Designing a minibinder against a Rhodobacterales cupin

The surface we are looking at belongs to a cupin domain-containing protein from Rhodobacterales. It has three parts: an exposed loop, a pocket lined with histidines and hydrophobic side chains, and a strand near the C-terminus. A 72-residue minibinder lies across all three.

Target sequence: MPNRARFDPQAFTISHADSSSFIDEGLRAFFEYRQLGVADATSGKFGAHVIRAVPGEESPGEWHSHTLDFQMVYVTKGWVVFEYEEHGEHVLRIGSCVLQPPGIRHREVRHSEDMELIEITSPAEFPTHSRDAPV

Starting binder: MSRNRRFLRLYGADRALAERFGPLAALVENPDGTFTAELKSKDPADVERALAILRSLTPEEKERVYVLGNSV

Modelled complex:
Amino acid sequence: MPNRARFDPQAFTISHADSSSFIDEGLRAFFEYRQLGVADATSGKFGAHVIRAVPGEESPGEWHSHTLDFQMVYVTKGWVVFEYEEHGEHVLRIGSCVLQPPGIRHREVRHSEDMELIEITSPAEFPTHSRDAPV
Amino acid sequence: MSRNRRFLRLYGADRALAERFGPLAALVENPDGTFTAELKSKDPADVERALAILRSLTPEEKERVYVLGNSV
């Protein structure tokens, strides 16, 4: 039985909402991201951020997939509708959690103006590919 | 609430695809012959033009081309 006495090094960190900022991170005008310090603290092994809706912006509903090992989303405010290949549309609301398996094709269909969620990934930074709709 | 808008980089493009962005992007040739296309403008019209190019990708291009950090 292997000895599991050691973990990869991680720094202790705390992130407070009133001392960090939301930024837009790409082609998605409808979302902004607030980093939680996890990527730096884990040397990129894990990422964590809050995503919020930009009021008045709508998702174009583009299909995509991620090359990663782990991705979890937990809704903290409002609601969001995701669509998944082979699993259909799902409304996630406050307290809803989804684990998105690596490589699953999915899209955001729509969201409330006040939507917020936390996303946790491994690794912290990962390729995202545009995809055709399934079928 | 403060809004910092940034347009991220496109990776894995060949020269022909990279050149379709034209004045929208700064192009950097990578050692492996692919290009990184960094979009210069956050003007909504320029972003929409970039999105139109991305929507026009062939299936082969979609397999190669990616962005970093576009989650959910």

Every structure and outcome here comes from prediction, and none has been measured. At the start, the binder's N-terminal loop meets the target loop around D24, binder residues 62 to 69 run along target residues E125 to D132, and the binder's tail enters the pocket. Each round makes one or two swaps in the parent, the best binder so far, and is compared with it.

We begin in the binder's second helix with L51->K, which ranks lower than the parent. The leucine rests against target L27, and with lysine the binder cannot be placed reliably. A charge may be unwelcome at this hydrophobic spot.

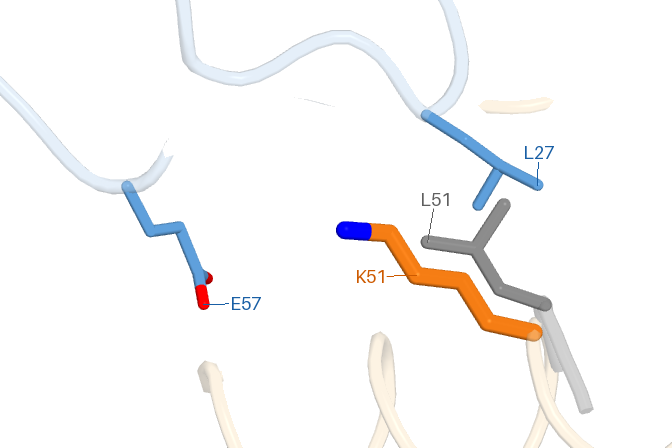
L51->K near target L27 and E57, with the old side chain in gray, the new one in orange and target residues in blue. Dashes in these pictures mark polar contacts in a single prediction; the text counts only contacts that most of the models share.

Round two, E63->L in the third helix, is predicted to be deleterious. The glutamate forms a salt bridge with target R131 and a backbone hydrogen bond to target H129. Leucine gives no dependable pose, plausibly because it cannot pair with the arginine.

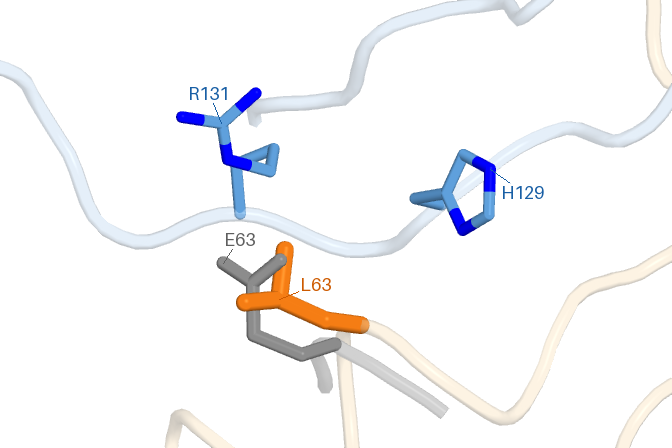
E63->L beside target H129 and R131.

Moving to the N-terminal loop, N4->M leaves predicted binding about unchanged. The asparagine touches target I23 and shares a backbone hydrogen bond with target D24. Methionine keeps neither contact, which suggests that both are dispensable.

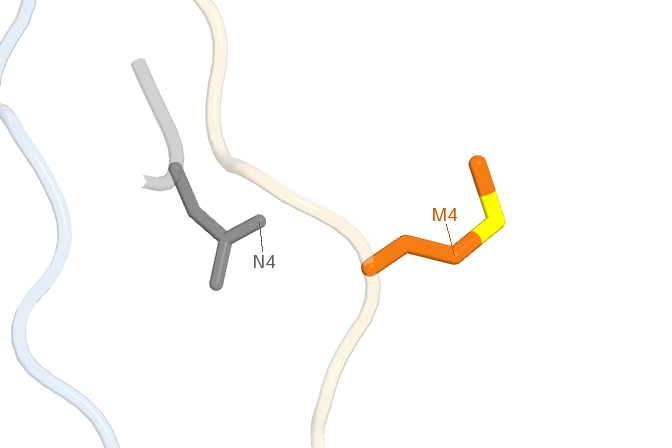
N4->M, with the old binder laid onto the new pose and no target residue close enough to draw.

Round four combines R3->W with L51->F, and the pair is predicted to be neutral. The binder shifts: position 3 leaves target E32 and V54 for L27, while position 51 lets go of L27. New contacts from binder M1 and S2 may offset losses at N4 and R5. Since position 51 can give up its contact, the earlier trouble with lysine may lie in the charge itself.

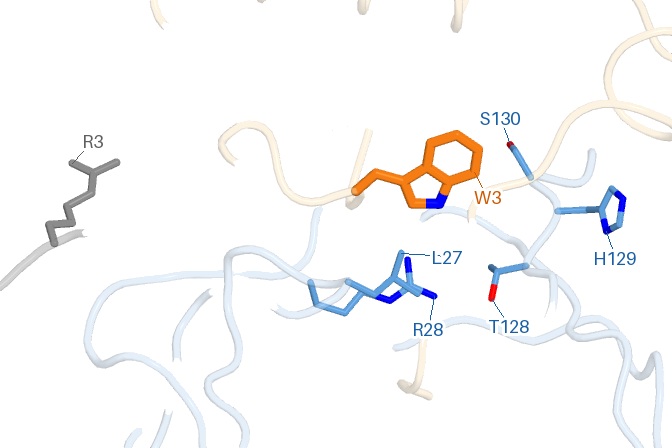
R3->W near target L27, R28 and T128 to S130, with the old binder overlaid on the new pose.

With S2->K, the design ranks about level with the parent. Neither serine nor lysine holds a lasting contact with the target, so the added charge appears to find no partner.

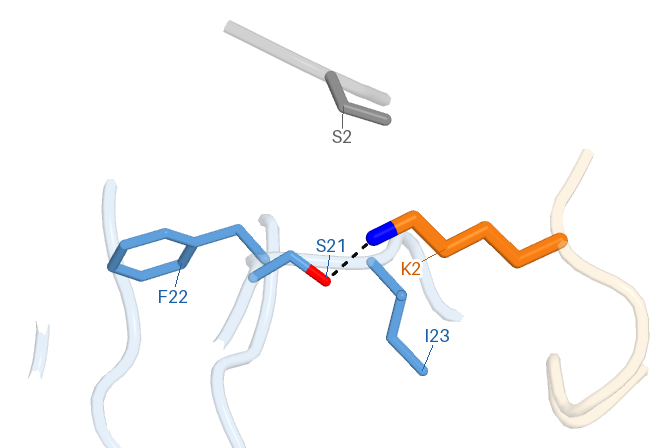
S2->K near target S21, F22 and I23, with the old binder overlaid on the new pose.

At the other end of the chain comes V72->Y, and predicted affinity decreases. The valine sits in the pocket against target F31, I51 and F82, its backbone hydrogen-bonded to H64, H106 and E119. The tyrosine variant has no clear placement, and a likely reading is that its ring is too large for the space.

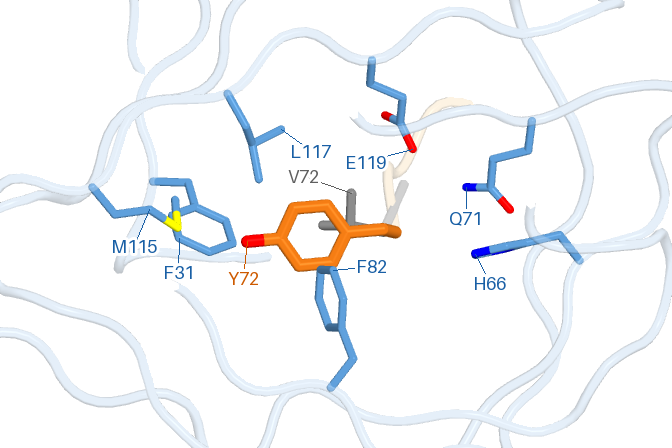
V72->Y among target F31, H66, Q71, F82, L117 and E119.

Round seven pairs S2->I with L68->Y, and predicted binding is sharply reduced. Binder S2 has no stable contact, whereas L68 lies against target E125, F126 and P127. That makes the bulkier side chain at 68 the natural suspect, but the variant's pose is uncertain and neither swap is tested alone.

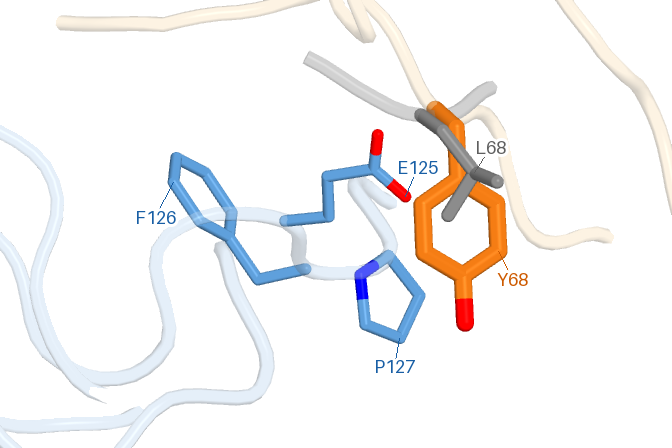
L68->Y beside target E125, F126 and P127.

Next, R5->Y together with K62->W ranks far lower. Two salt bridges are removed, from binder R5 to target D24 and from binder K62 to target D132, and no convincing complex emerges. The lysine also lies along target S130 and R131. This round cannot tell us which swap matters more.

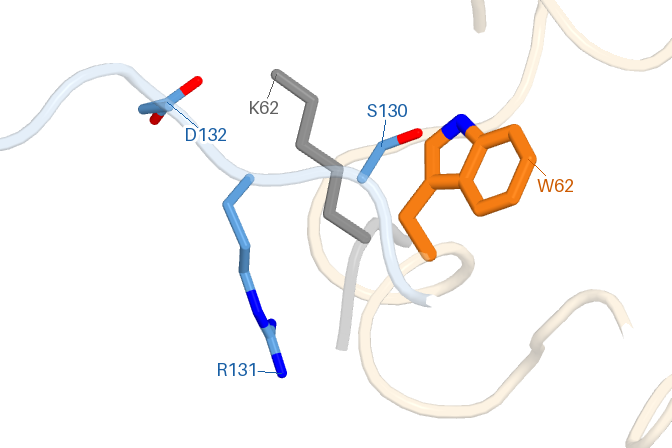
K62->W beside target S130, R131 and D132.

At the same positions, R5->K with K62->D is predicted to be deleterious. Position 5 keeps its positive charge, while position 62 turns negative next to target D132. Repulsion there is a reasonable inference, although the swaps come together and there is no reliable pose to inspect.

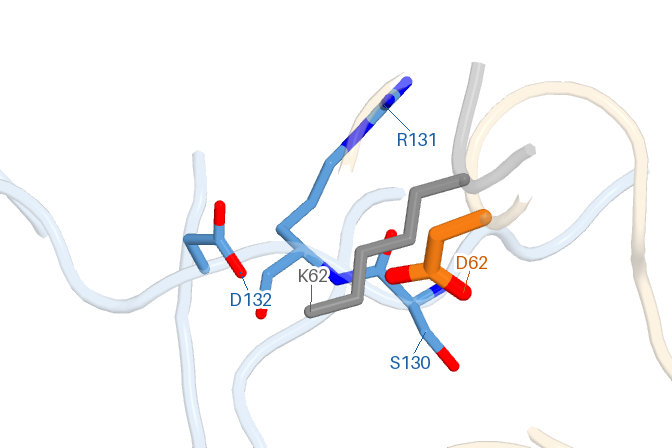
K62->D near target S130, R131 and D132, with the variant laid onto the parent's pose.

Round ten makes E63->D, and predicted affinity increases. Aspartate keeps both the salt bridge to target R131 and the backbone hydrogen bond to H129, while binder N4 and L54 lose contacts with the target loop. The shorter acid may hold the charge pair with less freedom to move, but the contacts alone do not explain the gain. This design becomes the parent.

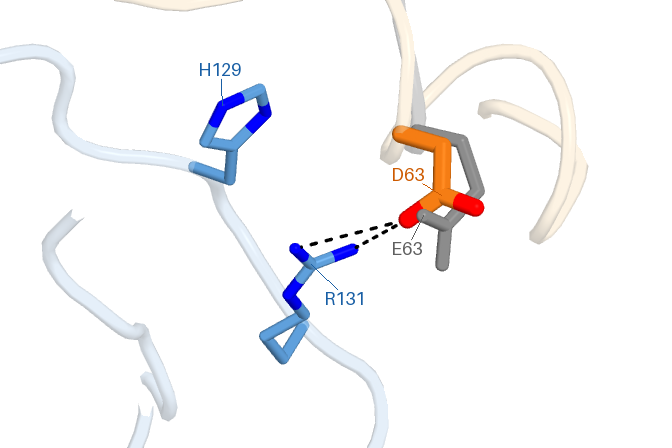
E63->D beside target H129 and R131.

In the tail, N70->E is predicted to be neutral. In the new parent, the asparagine hydrogen-bonds to target E25 and touches H49. Glutamate instead lies against target G26, R28 and T128, forming a salt bridge with R28. It looks like an even trade, and the swap is not kept.

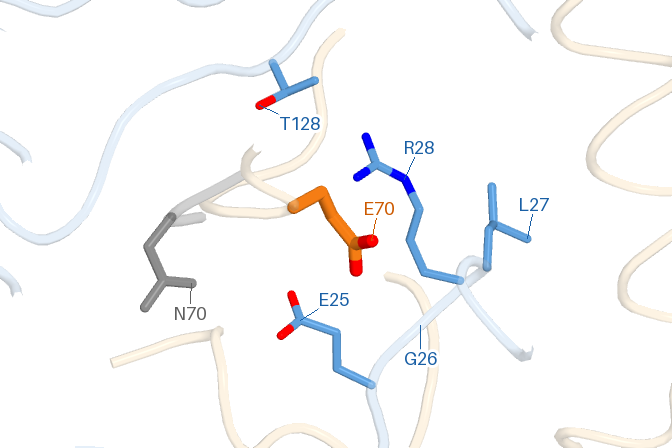
N70->E near target E25 to R28 and T128, with the old binder overlaid on the new pose.

Round twelve brings R6->S and G69->L, and the modelled interface deteriorates severely. In the parent, binder R6 forms a salt bridge with target D24, and binder G69 shares a backbone hydrogen bond with target F126. The variant cannot be positioned with confidence, and either the lost charge or the added bulk could be responsible.

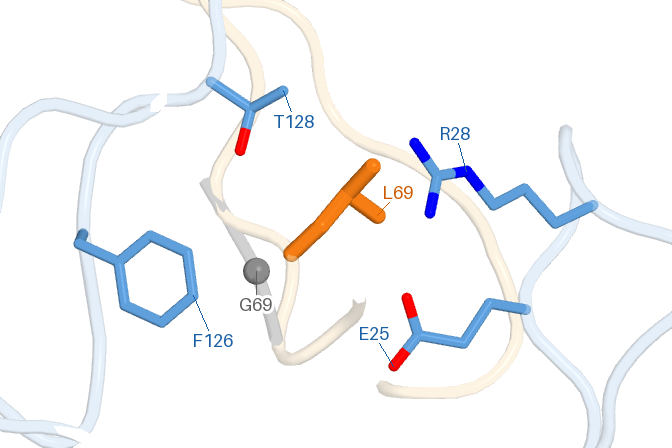
G69->L among target E25, R28, F126 and T128.

Now R6->S comes alone, and predicted binding is essentially unchanged. Serine gives up the salt bridge to target D24 and only grazes E25. The parent stays, but the previous drop now points to G69->L. Perhaps the tail needs glycine's small size or backbone freedom on its way into the pocket.

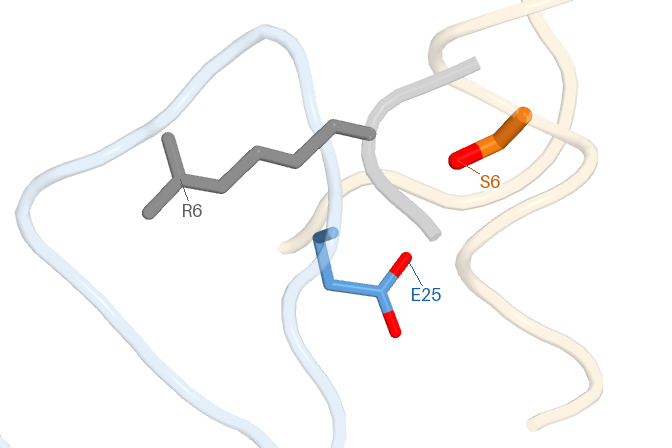
R6->S near target E25, with the old binder overlaid on the new pose.

Round fourteen, R5->Y with K42->R, is predicted to be beneficial. Neither position has a steady contact in the parent. Now the tyrosine covers target L27, a suitable hydrophobic partner for a ring, and the arginine forms a salt bridge with target E25. Binder residues 2 to 4 also gain contacts with target P60, A29 and R28. We cannot divide the credit, and both swaps are carried forward. Seeing Y5 accommodated here does cast suspicion on K62->W in round eight.

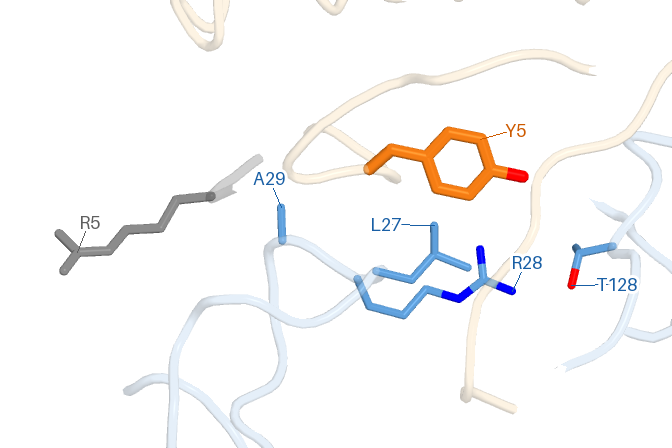
R5->Y near target L27, R28, A29 and T128, with the old binder overlaid on the new pose.

Then come Y66->F and V72->I, which together rank lower. Phenylalanine keeps the tyrosine's packing against target P127 and H129. Isoleucine stays in the pocket, touching target I51, F82 and L117, but loses the valine's backbone hydrogen bonds to R28, H64 and E119. Its extra carbon may displace the chain end, though an effect of Y66->F cannot be excluded.

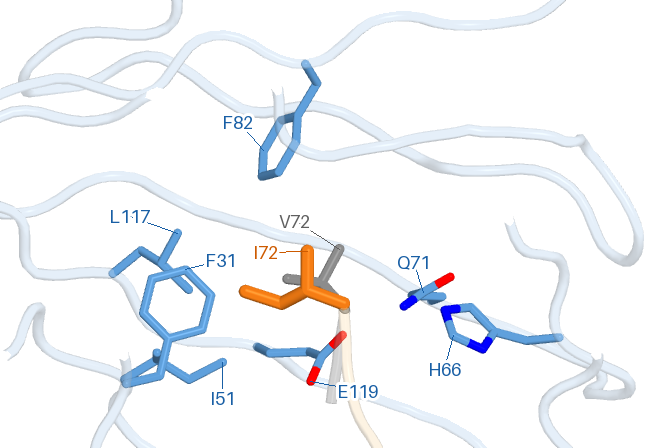
V72->I among target F31, I51, F82, L117 and E119.

With R6->N and R42->W, predicted affinity decreases steeply. In this parent, binder R6 hydrogen-bonds to the target backbone at D24, G26, R28, A29 and F31, whereas the shorter asparagine merely brushes G26 and L27. Tryptophan replaces the salt bridge to target E25 with packing, and the binder shifts. R6 was replaceable in an earlier parent, so it may matter more in this arrangement, or the tryptophan may be at fault.

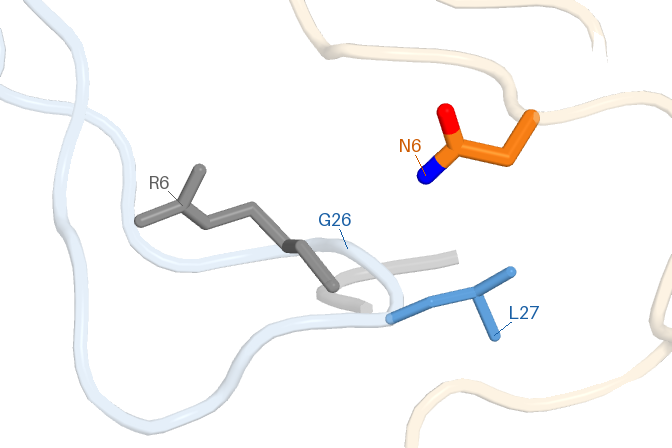
R6->N near target G26 and L27, with the old binder overlaid on the new pose.

Round seventeen returns to the second helix with R55->E, which ranks far lower. The arginine forms a salt bridge with target E62, and the variant has no trustworthy pose. Setting one acid opposite another presumably turns attraction into repulsion.

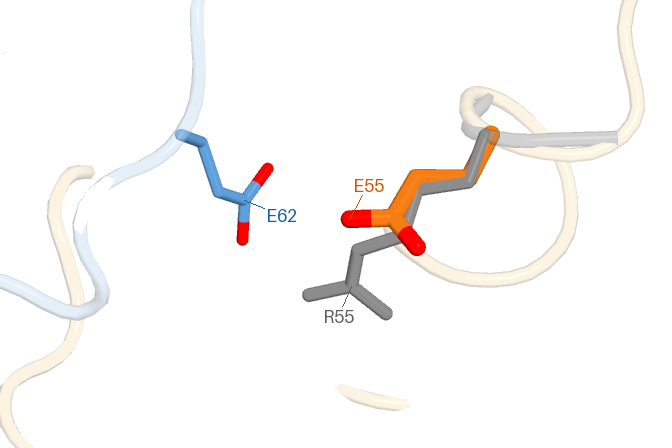
R55->E near target E62, with the variant laid onto the parent's pose.

The swap D63->H is predicted to be strongly deleterious. Histidine removes the negative charge facing target R131, and the binder's placement becomes uncertain. With leucine and histidine both faring worse than the acids they replace, charge seems to be what this position supplies.

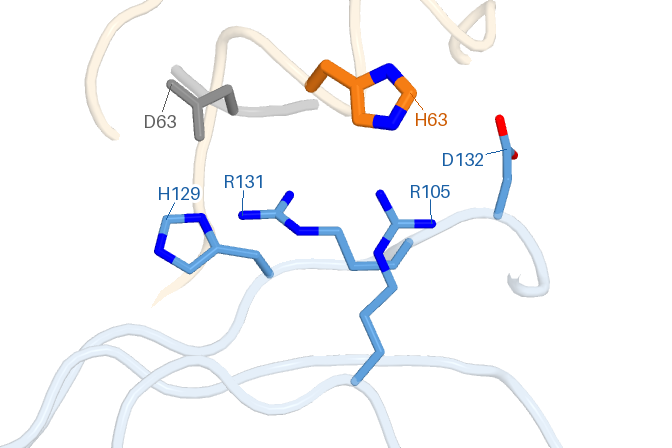
D63->H among target R105, H129, R131 and D132.

Round nineteen joins N4->S with S71->G, and the modelled interface improves. Serine at 4 keeps the backbone hydrogen bond with target A29 and the packing against P60, and trades a hydrogen bond to R28 for one to E62. Glycine at 71 gives up target L27 and Y33, and its backbone bonds to E119 in the pocket. Either swap could account for the gain, and both are kept. The bridge from binder R42 to target E25 and the bond from binder G69 to target F126 disappear, so neither seems essential.

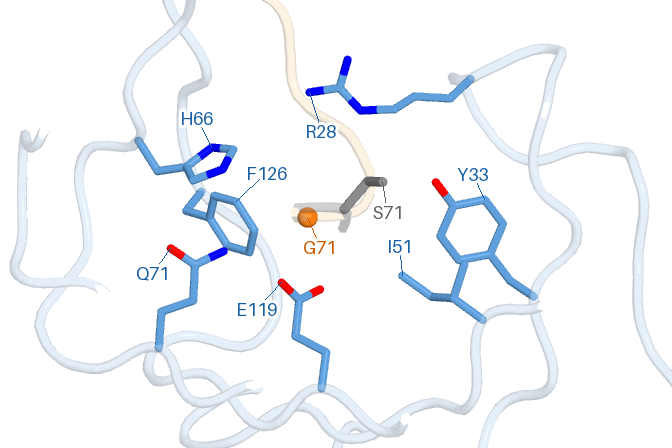
S71->G among target R28, Y33, I51, H66, E119 and F126.

That design is the best overall. It carries N4->S, R5->Y, K42->R, E63->D and S71->G, ranks far higher than the start, and has a confidently predicted interface.

Final binder: MSRSYRFLRLYGADRALAERFGPLAALVENPDGTFTAELKSRDPADVERALAILRSLTPEEKDRVYVLGNGV

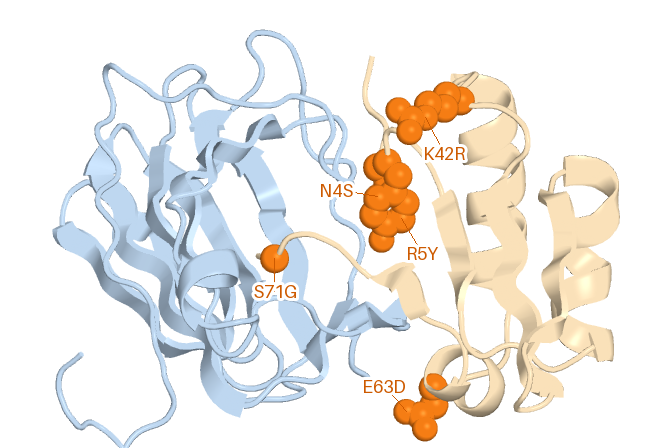
The whole final complex, with the target in pale blue, the binder in pale orange and the side chains that differ from the start as orange spheres.

So what does this target want from a binder? The predictions favor matched charges: binder R55 opposite target E62, binder K62 opposite target D132, and an acid at 63, preferably aspartate, opposite target R131. Every variant that removes or reverses one of these charges ranks lower. Next to them, the binder's strand pairs with target T128 through the backbone of V67, while Y66 and L68 provide an aromatic ring and an aliphatic side chain around target P127.

In the pocket, the predictions favor a slim tail, with glycines at binder positions 69 and 71 and valine at 72, whose backbone can reach target H64, H106 and E119. At the target loop, they favor a small polar residue at binder position 4, a ring at 5 over target L27, and arginine at 6 bonding to the loop's backbone. The support for these three, and for the glycines, comes from paired swaps. The changes to avoid, as modelled, are lysine at binder position 51, extra bulk at 72 and probably at 68 and 69, and loss of the matched charges at 55, 62 and 63.